# Substitutions in an antibody against a DUF6894 protein

The surface this binder covers combines one face of a helix with neighboring strands and loops, mixing hydrophobic side chains with histidines and acidic residues. It belongs to a DUF6894 domain-containing protein from Bradyrhizobium erythrophlei, and the binder is an antibody Fv.

Target sequence: MQKFFFDMKDGVPLRDSVGLEFKTNADAIAHCKVLAQHFRDESLRDDQDLEISVVNALGREIHRQFVHRE

Starting binder: VH: EVKLVESGGGLVQPGGSLKLSCAASGISISNYGMSWVRQTPEKRLEWVAYINYNGKRIYYPDTVKGRFTISRDNAKNSLYLQMSSLRSEDTAMYYCARDLNGGVIYYGMDVWGAGTTVTVSS VL: DIQMTQSPSSLSASLGGKVTITCKASQDINNFLAWYQHKPGKGPRLLIQYGSSLMPDIPSRFTGSGSGRDYSFSISNLEPEDIAIYYCLQWRRSPTFGGGTQLEIK

Folding the sequences together gives this model.
């Protein structure tokens, strides 16, 4: 199990100080897609620049994804 | 240490207006979303407003939409709630909170003030 | 809106004991759920986010579990400072809270 952090950016970075544990990078990236869909479903916003970064325990960004564009 | 202090509560008649303030200290709020949440006399918690860090995204539940206006002044490190057309069901303790999930991040409201009381009674 | 049904509305338990509180959502909330502690004269305190993830500085005797629509929160080794009202909050959609559970220690 490894800890991954899900930072968000909406003009200013908001860092995830808690994180979630996953077995693999692929599992963490799959969770990023779940988070993106969540914010698409719950947002009345049209901000095309909202994005989520997946960061591993060593501080390395392993994935980045826009919420409102693929 | 982040500290949030609400003020501006009081007694008002139905149909009246109040403006609540929330002063932040120990950190700048300019990088965070903010929310107002109220606790009714029956001890139920209800989210009532969200504003993102730069004020471009604002959300309300249907129960207060059109009557309440959330705003922020990042230069004054302050959050506001303008309430109008007040009803008896708006009677509650009102809290401001740093909101990490109401439109930006998934962690919930992690820092809260101690609240200010609003009583709407004829 | 997603309705949260929290049970029980009140609890009484002994020091050192364990209690469990449940929340049931009206639809699948996929672990977008938090647990709060609320004491008089203070703002609510976030204990657990994303179903089971403990916030920093919260003792491990607080636990959260569940999936889908059904979620549980437990406090083991109860202490006097645990007297409070506890709430679940879903944030899968517009945030809504459970009705609350008043915990007493006898």
């Amino acid at each position: 199990m490894q800890k991954f952090f899900f930072d968000m950016k909406d003009g200013v970075p908001l860092r995830d100080s808690v994180g979630l544990e996953f077995k693999t990078n692929a599992d963490a990236i799959a969770h990023c897609k779940v988070l993106a869909q969540h914010f698409r479903d719950e947002s009345l916003r049209d901000d095309q620049d909202l994005e989520i970064s997946v960061v591993n325990a060593l501080g390395r960004e392993i994935h980045r994804q826009f919420v409102h564009r693929e | 240490e982040v500290k949030l202090v609400e003020s501006g509560g009081g007694l008002v008649q139905p149909g009246g207006s109040l403006k609540l303030s929330c002063a932040a200290s120990g950190i700048s709020i300019s990088n965070y979303g903010m929310s107002w949440v109220r606790q009714t006399p029956e001890k139920r918690l209800e989210w009532v407003a969200y504003i993102n860090y730069n004020g471009k995204r604002i959300y309300y539940p249907d129960t207060v939409k059109g009557r309440f206006t959330i705003s922020r002044d990042n230069a004054k490190n302050s959050l506001y709630l303008q309430m109008s057309s007040l009803r008896s069901e708006d009677t509650a303790m009102y809290y401001c909170a740093r909101d990490l999930n109401g439109g930006v991040i998934y962690y919930g409201m992690d820092v809260w003030g101690a609240g200010t009381t609003v009583t709407v009674s004829s | 809106d997603i309705q949260m049904t929290q049970s029980p509305s009140s609890l009484s338990a002994s020091l050192g004991g364990k209690v469990t509180i449940t929340c049931k959502a009206s639809q699948d909330i996929n672990n977008f759920l938090a647990w709060y502690q609320h004491k008089p004269g203070k703002g609510p305190r976030l204990l657990i986010q994303y179903g089971s993830s403990l916030m920093p500085d919260i003792p491990s005797r607080f636990t959260g579990s569940g999936s889908g629509r059904d979620y549980s929160f437990s406090i083991s080794n109860l202490e006097p400072e645990d007297i409070a009202i506890y709430y679940c909050l879903q944030w899968r959609r517009s945030p809504t809270f459970g009705g609350g559970t008043q915990l007493e220690i006898k």

The structures here are modeled, so read every effect on binding as a prediction rather than a measurement. Binder residues carry H: for the heavy chain or L: for the light chain, and target residues have no prefix. Numbering is sequential along each chain.

The starting binder is the current lead until a step improves on it. Its light chain lies along the helix from His31 to Glu42, while its heavy chain reaches Met8, Leu20, Leu35 and the loops around Val12 and Asp47.

## H:Arg57Asn/H:Tyr106Gly/L:Arg93Trp

How would these three substitutions change the interaction with the target? They are predicted to weaken it.

In the current lead, H:Arg57 forms a salt bridge with Asp47, L:Arg93 forms one with Glu42, and H:Tyr106 rests against Leu20 and Leu35. The variant cannot be placed reliably on the target. Removing complementary charges and an aromatic ring plausibly explains the loss, though their shares cannot be separated.

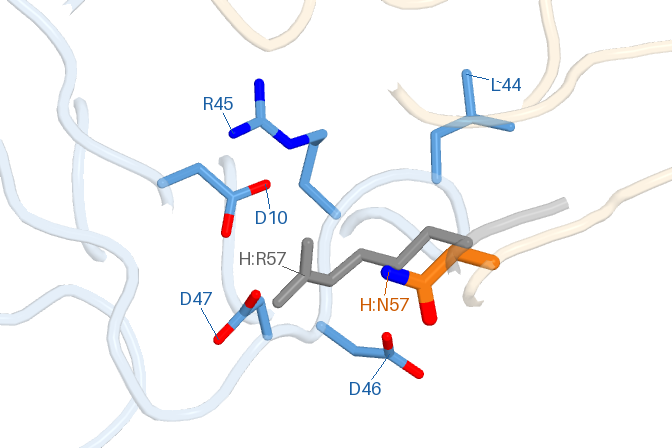
H:Arg57Asn near Leu44, Arg45 and Asp47, with the old side chain gray, the new one orange and target residues blue. These views use one predicted model apiece and draw its polar contacts as dashes; a bond that most other predictions lack is treated as absent in the text.

## H:Tyr106Phe/H:Tyr107Trp/L:Phe32Tyr/L:Arg92Gly

Is the effect of this set on affinity positive, negative, or null? Negative, by prediction.

Glycine cannot reproduce the salt bridge from L:Arg92 to Asp41. The step also alters H:Tyr107, which hydrogen-bonds to Asp16, removes the hydroxyl of H:Tyr106, and adds one where L:Phe32 meets the helix. With no dependable model of the new complex, any of these could be responsible.

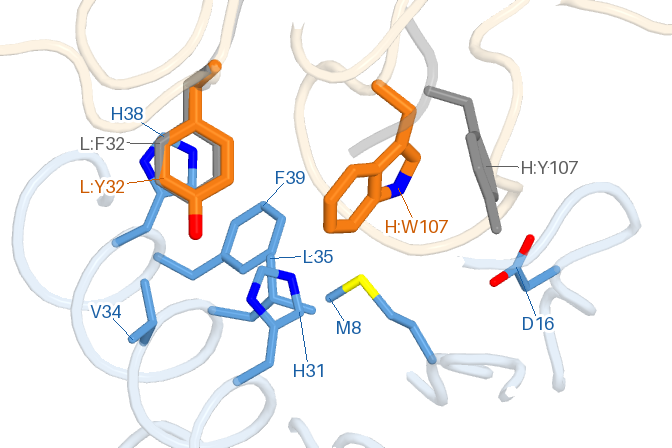
H:Tyr107Trp/L:Phe32Tyr laid onto the earlier pose, with Asp16, Val34, Leu35 and His38.

## H:Tyr53Met/L:Leu54Tyr/L:Arg93Tyr

Is this combination expected to increase affinity? No, a decrease is expected.

H:Tyr53 lies across Asp10, Gly11 and Val12, L:Arg93 pairs with Glu42, and L:Leu54 only grazes Val18. The new contacts are uncertain, but flexible methionine may cover the loop less well than a flat ring, and tyrosine offers Glu42 no positive charge.

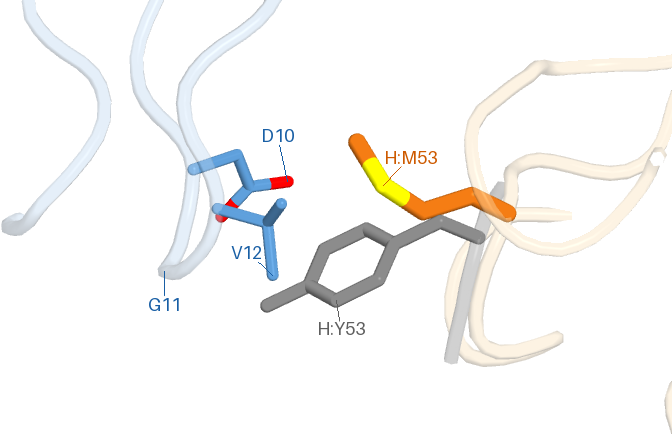
H:Tyr53Met beside Asp10, Gly11 and Val12.

## H:Ile105His

Does the H:Ile105His variant bind more tightly or more loosely than the current lead? Neither: it is predicted to bind about as well, and is not kept.

Isoleucine contacts Met8, whereas histidine settles against Phe6 and Leu20, and neighboring H:Tyr106 loses Leu35. One set of packing contacts appears to replace another of similar value.

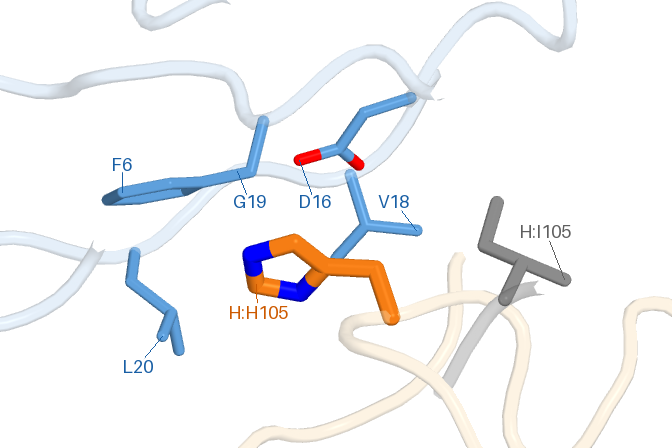
H:Ile105His near Phe6 and Leu20, with the old binder laid onto the new pose.

## H:Ile105Thr/L:Phe32Tyr/L:Tyr50Phe

What would these substitutions do to the interaction? The prediction is that they would weaken it.

L:Tyr50 sits against Leu20 and hydrogen-bonds to His31, a bond that phenylalanine's ring cannot make. Threonine offers Met8 less hydrophobic surface than H:Ile105 does, and L:Tyr32 would bring a polar group toward Val34 and Leu35. No clear binding arrangement emerges to distinguish these possible costs.

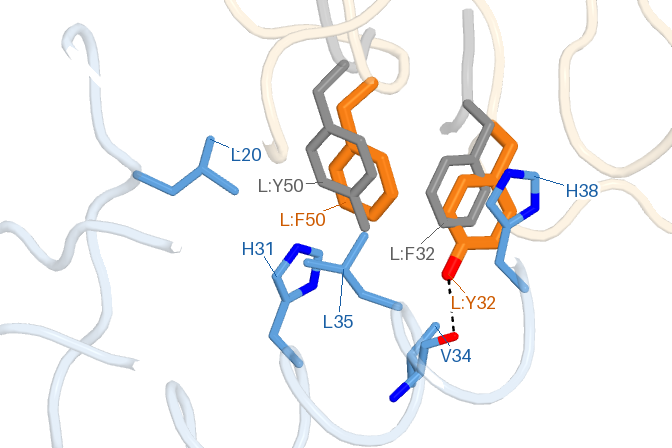
L:Phe32Tyr/L:Tyr50Phe with Leu20, His31, Val34, Leu35 and His38.

## H:Tyr59Leu/H:Tyr106Trp/L:Asn30Leu/L:Leu54Phe

Is the effect of these four substitutions positive, negative, or null? The computed effect on affinity is about null, so the current lead stays.

H:Leu59 keeps tyrosine's contact with Leu44 but drops Arg45. H:Trp106 retains Leu35 and trades Leu20 for Phe39, another hydrophobic partner. L:30 and L:54 lose only glancing contacts with Val34 and Val18, respectively. The exchanges seem to balance.

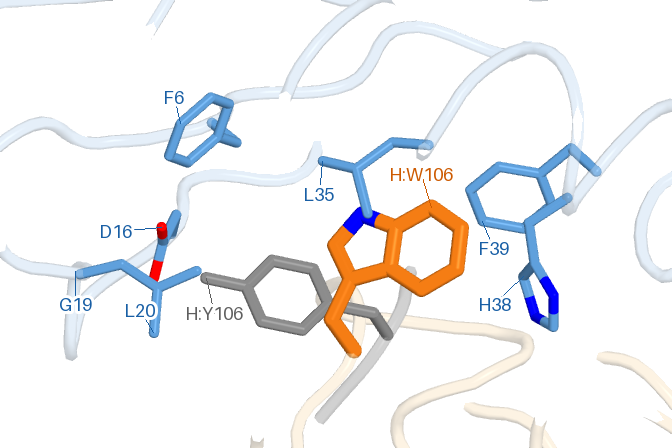
H:Tyr106Trp among Leu20, Leu35 and Phe39.

## L:Phe32Trp

Is L:Phe32Trp expected to raise affinity? No, it is expected to lower it.

L:Phe32, in the first light-chain binding loop, fits against Val34, Leu35 and His38. Tryptophan alone is enough to leave the binder without a convincing placement. The likely inference is that this site has little spare room, which also fits the losses in both combinations containing L:Tyr32.

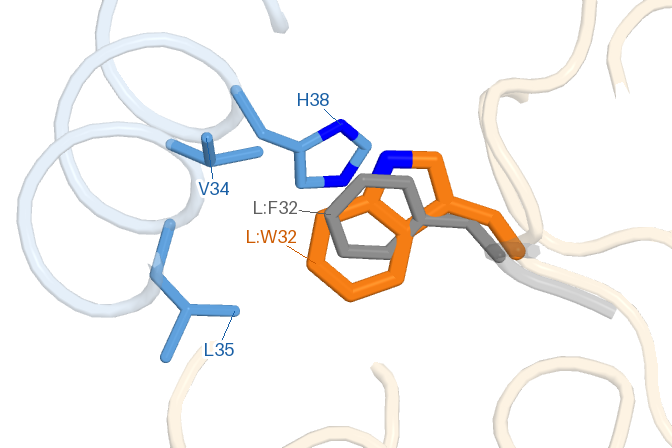
L:Phe32Trp beside Val34, Leu35 and His38.

## H:Tyr53Arg/H:Ile105Met/H:Tyr107Asn

Can you tell whether this variant binds more tightly or more loosely than the current lead? Its modeled binding is about the same, and it is set aside.

H:Arg53 exchanges some loop packing for salt bridges with Asp10 and Asp47 and a hydrogen bond to the Asp10 backbone. H:Met105 reaches Phe6, Leu20 and Leu35 instead of Met8. However, H:Asn107 gives up Asp16 and Val18, and the light chain loses its Val34 contact and its hydrogen bond to His31. Gains and losses apparently cancel.

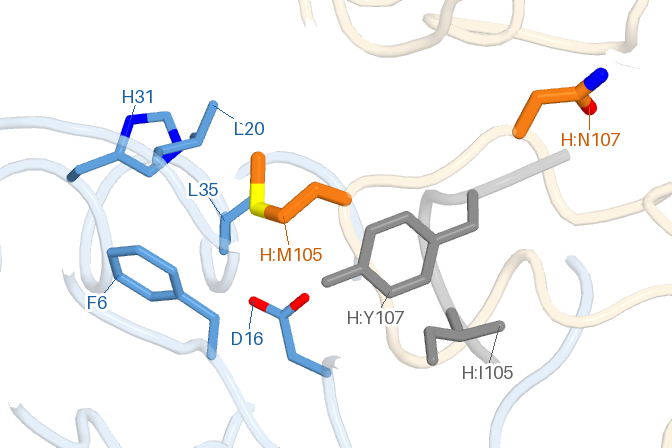
H:Ile105Met/H:Tyr107Asn near Phe6, Asp16, Leu20 and Leu35, with the old binder laid onto the new pose.

## H:Gly103Ala/H:Ile105Arg/L:Tyr50Asp/L:Pro56Ile

How would this set change the interaction? It would be expected to weaken it.

Charged residues replace H:Ile105, which contacts Met8, and L:Tyr50, which covers Leu20 and His31. Burying charge against hydrophobic groups is usually costly. The variant's geometry is unresolved, however, so added bulk at H:103 near Phe39, or the loss of L:Pro56 against Val18, could also matter.

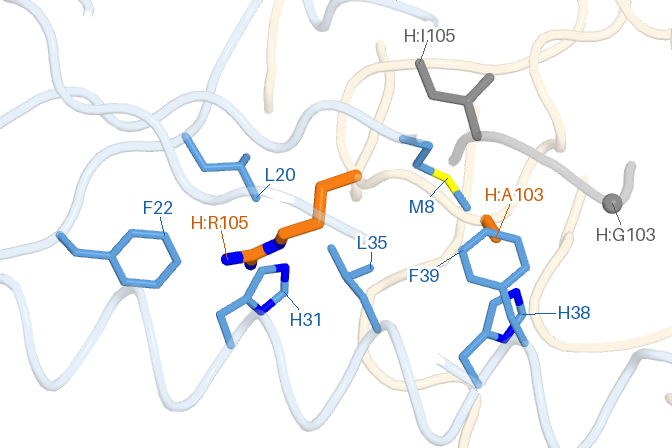
H:Gly103Ala/H:Ile105Arg laid onto the earlier pose, with Met8, Leu20, Leu35 and Phe39.

## H:Asn31Tyr/H:Tyr53Ala/H:Arg57Met/L:Ser53Asp

Do these substitutions have a positive, negative, or null effect on affinity? The predicted effect is negative.

Alanine removes the H:Tyr53 ring from the Asp10 loop, and methionine cannot replace the salt bridge from H:Arg57 to Asp47. Those are plausible causes, but without a trustworthy structure, the changes at H:31 beside Val12 and L:53 near Leu20 cannot be excluded.

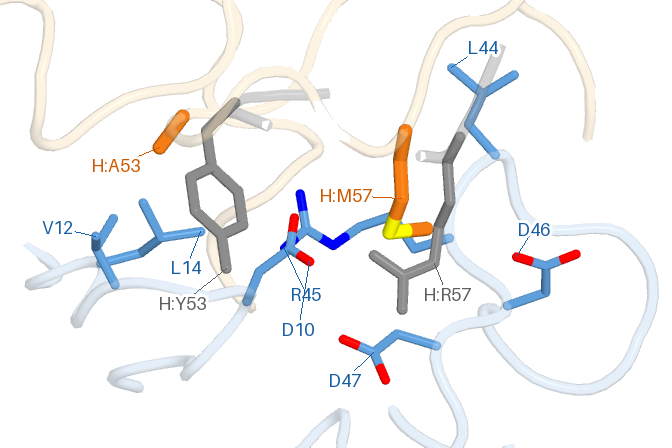
H:Tyr53Ala/H:Arg57Met with Asp10, Val12, Leu44 and Asp47.

## H:Tyr32Lys/H:Tyr106Trp/H:Tyr107Phe

Is this trio expected to increase affinity? Yes, an increase is expected, and the variant becomes the current lead.

H:Trp106 keeps Leu35 but leaves Leu20, H:Phe107 loses tyrosine's contacts with Asp16 and Val18, and H:32 brushes Arg15 instead of Leu14. The binder shifts, bringing H:Tyr53 onto Leu14 and H:Leu100 onto Val18 while H:Asn31 leaves Val12. This new hydrophobic packing may supply the gain, but no single substitution can be credited.

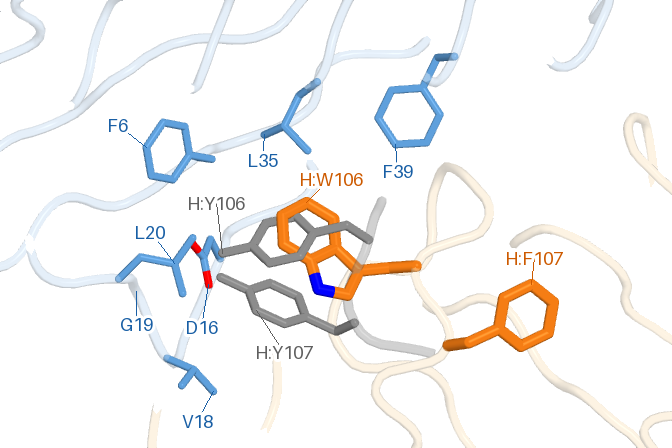
H:Tyr106Trp/H:Tyr107Phe with Asp16, Val18, Leu20 and Leu35.

## H:Ser28Thr

Would the H:Ser28Thr variant hold the target more tightly or more loosely? Neither, according to the prediction, so the current lead is unchanged.

Neither small polar side chain makes lasting target contact from this spot in the first heavy-chain loop. Elsewhere, H:Trp106 gains Phe39 while H:Arg57 approaches the like-charged Arg45, changes that may offset each other.

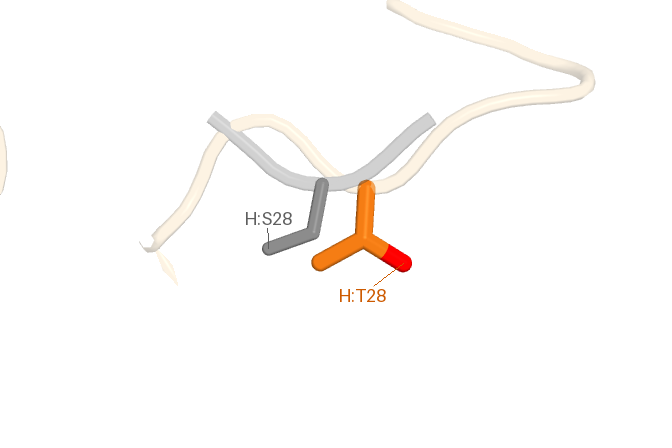
H:Ser28Thr, with no target residue close enough to draw.

## H:Phe107Ser

How would H:Phe107Ser change the interaction? It is predicted to strengthen it greatly, and is carried forward.

Neither residue steadily touches the target from this position in the third heavy-chain loop, so direct contacts do not explain the gain. Elsewhere, H:Lys32 gains a hydrogen bond to the Arg15 backbone, H:Tyr53 gains one to Asp10, and H:Ile105 meets Glu42, although H:Arg57 loses a salt bridge with Asp10. Removing a ring that no longer engages the target may let the surrounding loops settle better.

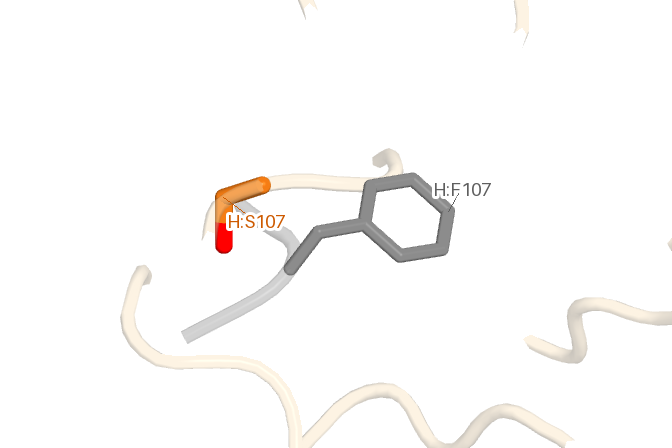
H:Phe107Ser, with no target residue near enough to show.

## H:Ile105His/L:Ser53Lys/L:Arg93Lys

Is the effect of this combination on affinity positive, negative, or null? It is computed to be negative.

H:His105 preserves isoleucine's contacts, now with Phe39 and Glu42. L:Lys53 reaches further than serine, lying against Leu20 and Phe22 and hydrogen-bonding to the Glu21 backbone. But L:Gln49 loses Leu20, and L:Lys93 only skims Glu42, where arginine forms a salt bridge. These losses may outweigh the added contacts.

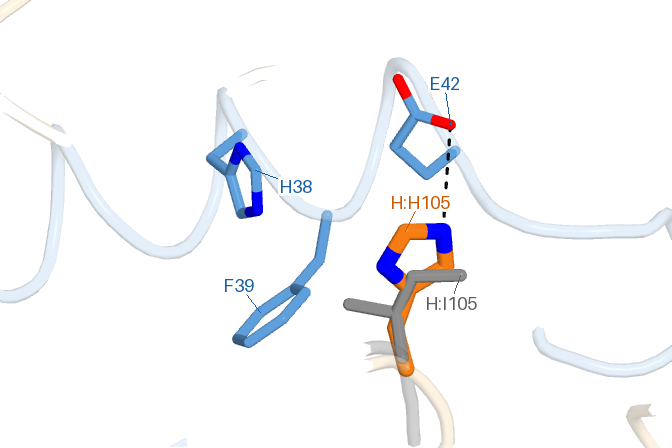
H:Ile105His beside His38, Phe39 and Glu42.

## H:Gly102Met/H:Asp110Phe/L:Arg92Asn

Should these substitutions be expected to increase affinity? No, a large decrease is expected.

L:Arg92 hydrogen-bonds to His38 and pairs with Asp41, and asparagine lacks both its reach and its charge. Bulky residues also replace H:Gly102, near Met8 and Leu14, and H:Asp110, near Val18, possibly distorting their loop. No credible bound structure is available to separate these explanations.

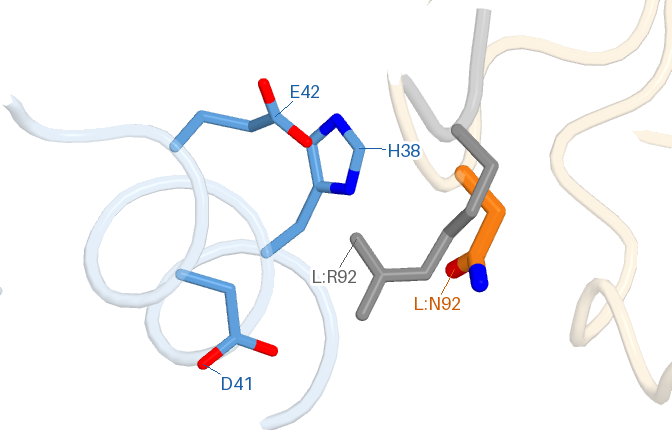
L:Arg92Asn with His38, Asp41 and Glu42.

## H:Ser28Thr/H:Tyr59Glu/H:Asp99Gly/H:Ile105His

Does this variant bind more tightly or more loosely than the current lead? More tightly, by prediction, and all four substitutions are kept.

The contacts do not show why. H:His105 retains Phe39 and Glu42, H:Glu59 loses faint contacts with Glu42 and Leu44, and H:28 and H:99 have no stable target partner before or after. H:Lys32 even loses its bond to Arg15. Since H:Ser28Thr and H:Ile105His are each neutral in earlier backgrounds, H:59 or H:99 may contribute, but neither is tested alone.

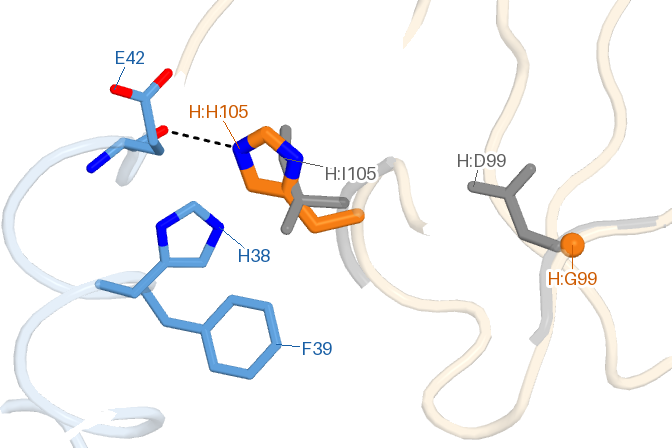
H:Asp99Gly/H:Ile105His with His38, Phe39 and Glu42.

## L:Arg93Lys

How would L:Arg93Lys alone change the interaction? It likely would not change the predicted binding, and arginine stays.

Here lysine preserves the salt bridge with Glu42. L:Arg92 also pairs with Glu42, while L:Trp91 loses its packing against His38. Either positive side chain seems adequate when the salt bridge survives.

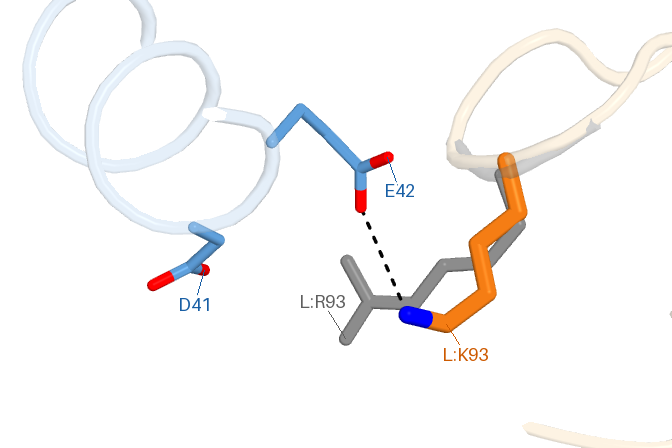
L:Arg93Lys beside Asp41 and Glu42.

## The resulting design

The best design carries H:Ser28Thr/H:Tyr32Lys/H:Tyr59Glu/H:Asp99Gly/H:Ile105His/H:Tyr106Trp/H:Tyr107Ser with the original light chain. It is predicted to bind far better than the starting binder, and its interface is modeled with moderate confidence.

Final sequence: VH: EVKLVESGGGLVQPGGSLKLSCAASGITISNKGMSWVRQTPEKRLEWVAYINYNGKRIEYPDTVKGRFTISRDNAKNSLYLQMSSLRSEDTAMYYCARGLNGGVHWSGMDVWGAGTTVTVSS VL: DIQMTQSPSSLSASLGGKVTITCKASQDINNFLAWYQHKPGKGPRLLIQYGSSLMPDIPSRFTGSGSGRDYSFSISNLEPEDIAIYYCLQWRRSPTFGGGTQLEIK

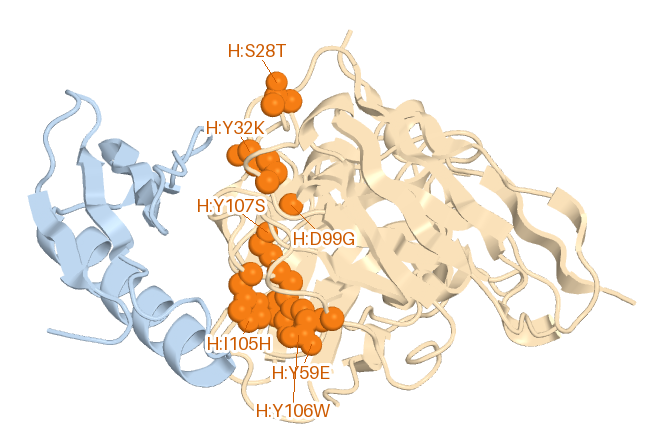
The final complex, with the target pale blue, the binder pale orange and side chains that differ from the start as orange spheres.

## What this target wants from a binder

Along the helix, the predictions favor aromatic packing beside positive charge. L:Phe32 covers Val34, Leu35 and His38, L:Tyr50 covers Leu20, His31 and Leu35, and L:Trp91 meets His38. L:Arg92 pairs with Asp41, and arginine or lysine at L:93 pairs with Glu42.

In the heavy chain, the favored design places H:Tyr53 across Asp10, Val12 and Leu14, positive H:Arg57 beside Asp47, and hydrophobic H:Val104 against Met8, Phe39 and Leu50. H:105 accepts isoleucine or histidine. With H:Lys32 and H:Trp106 present, serine is strongly preferred to phenylalanine at H:107.

The predictions argue most directly against enlarging L:Phe32 to tryptophan. On evidence from combined substitutions only, they also discourage removing the positive charges at H:57, L:92 and L:93, replacing L:Tyr50, or putting alanine or methionine at H:53.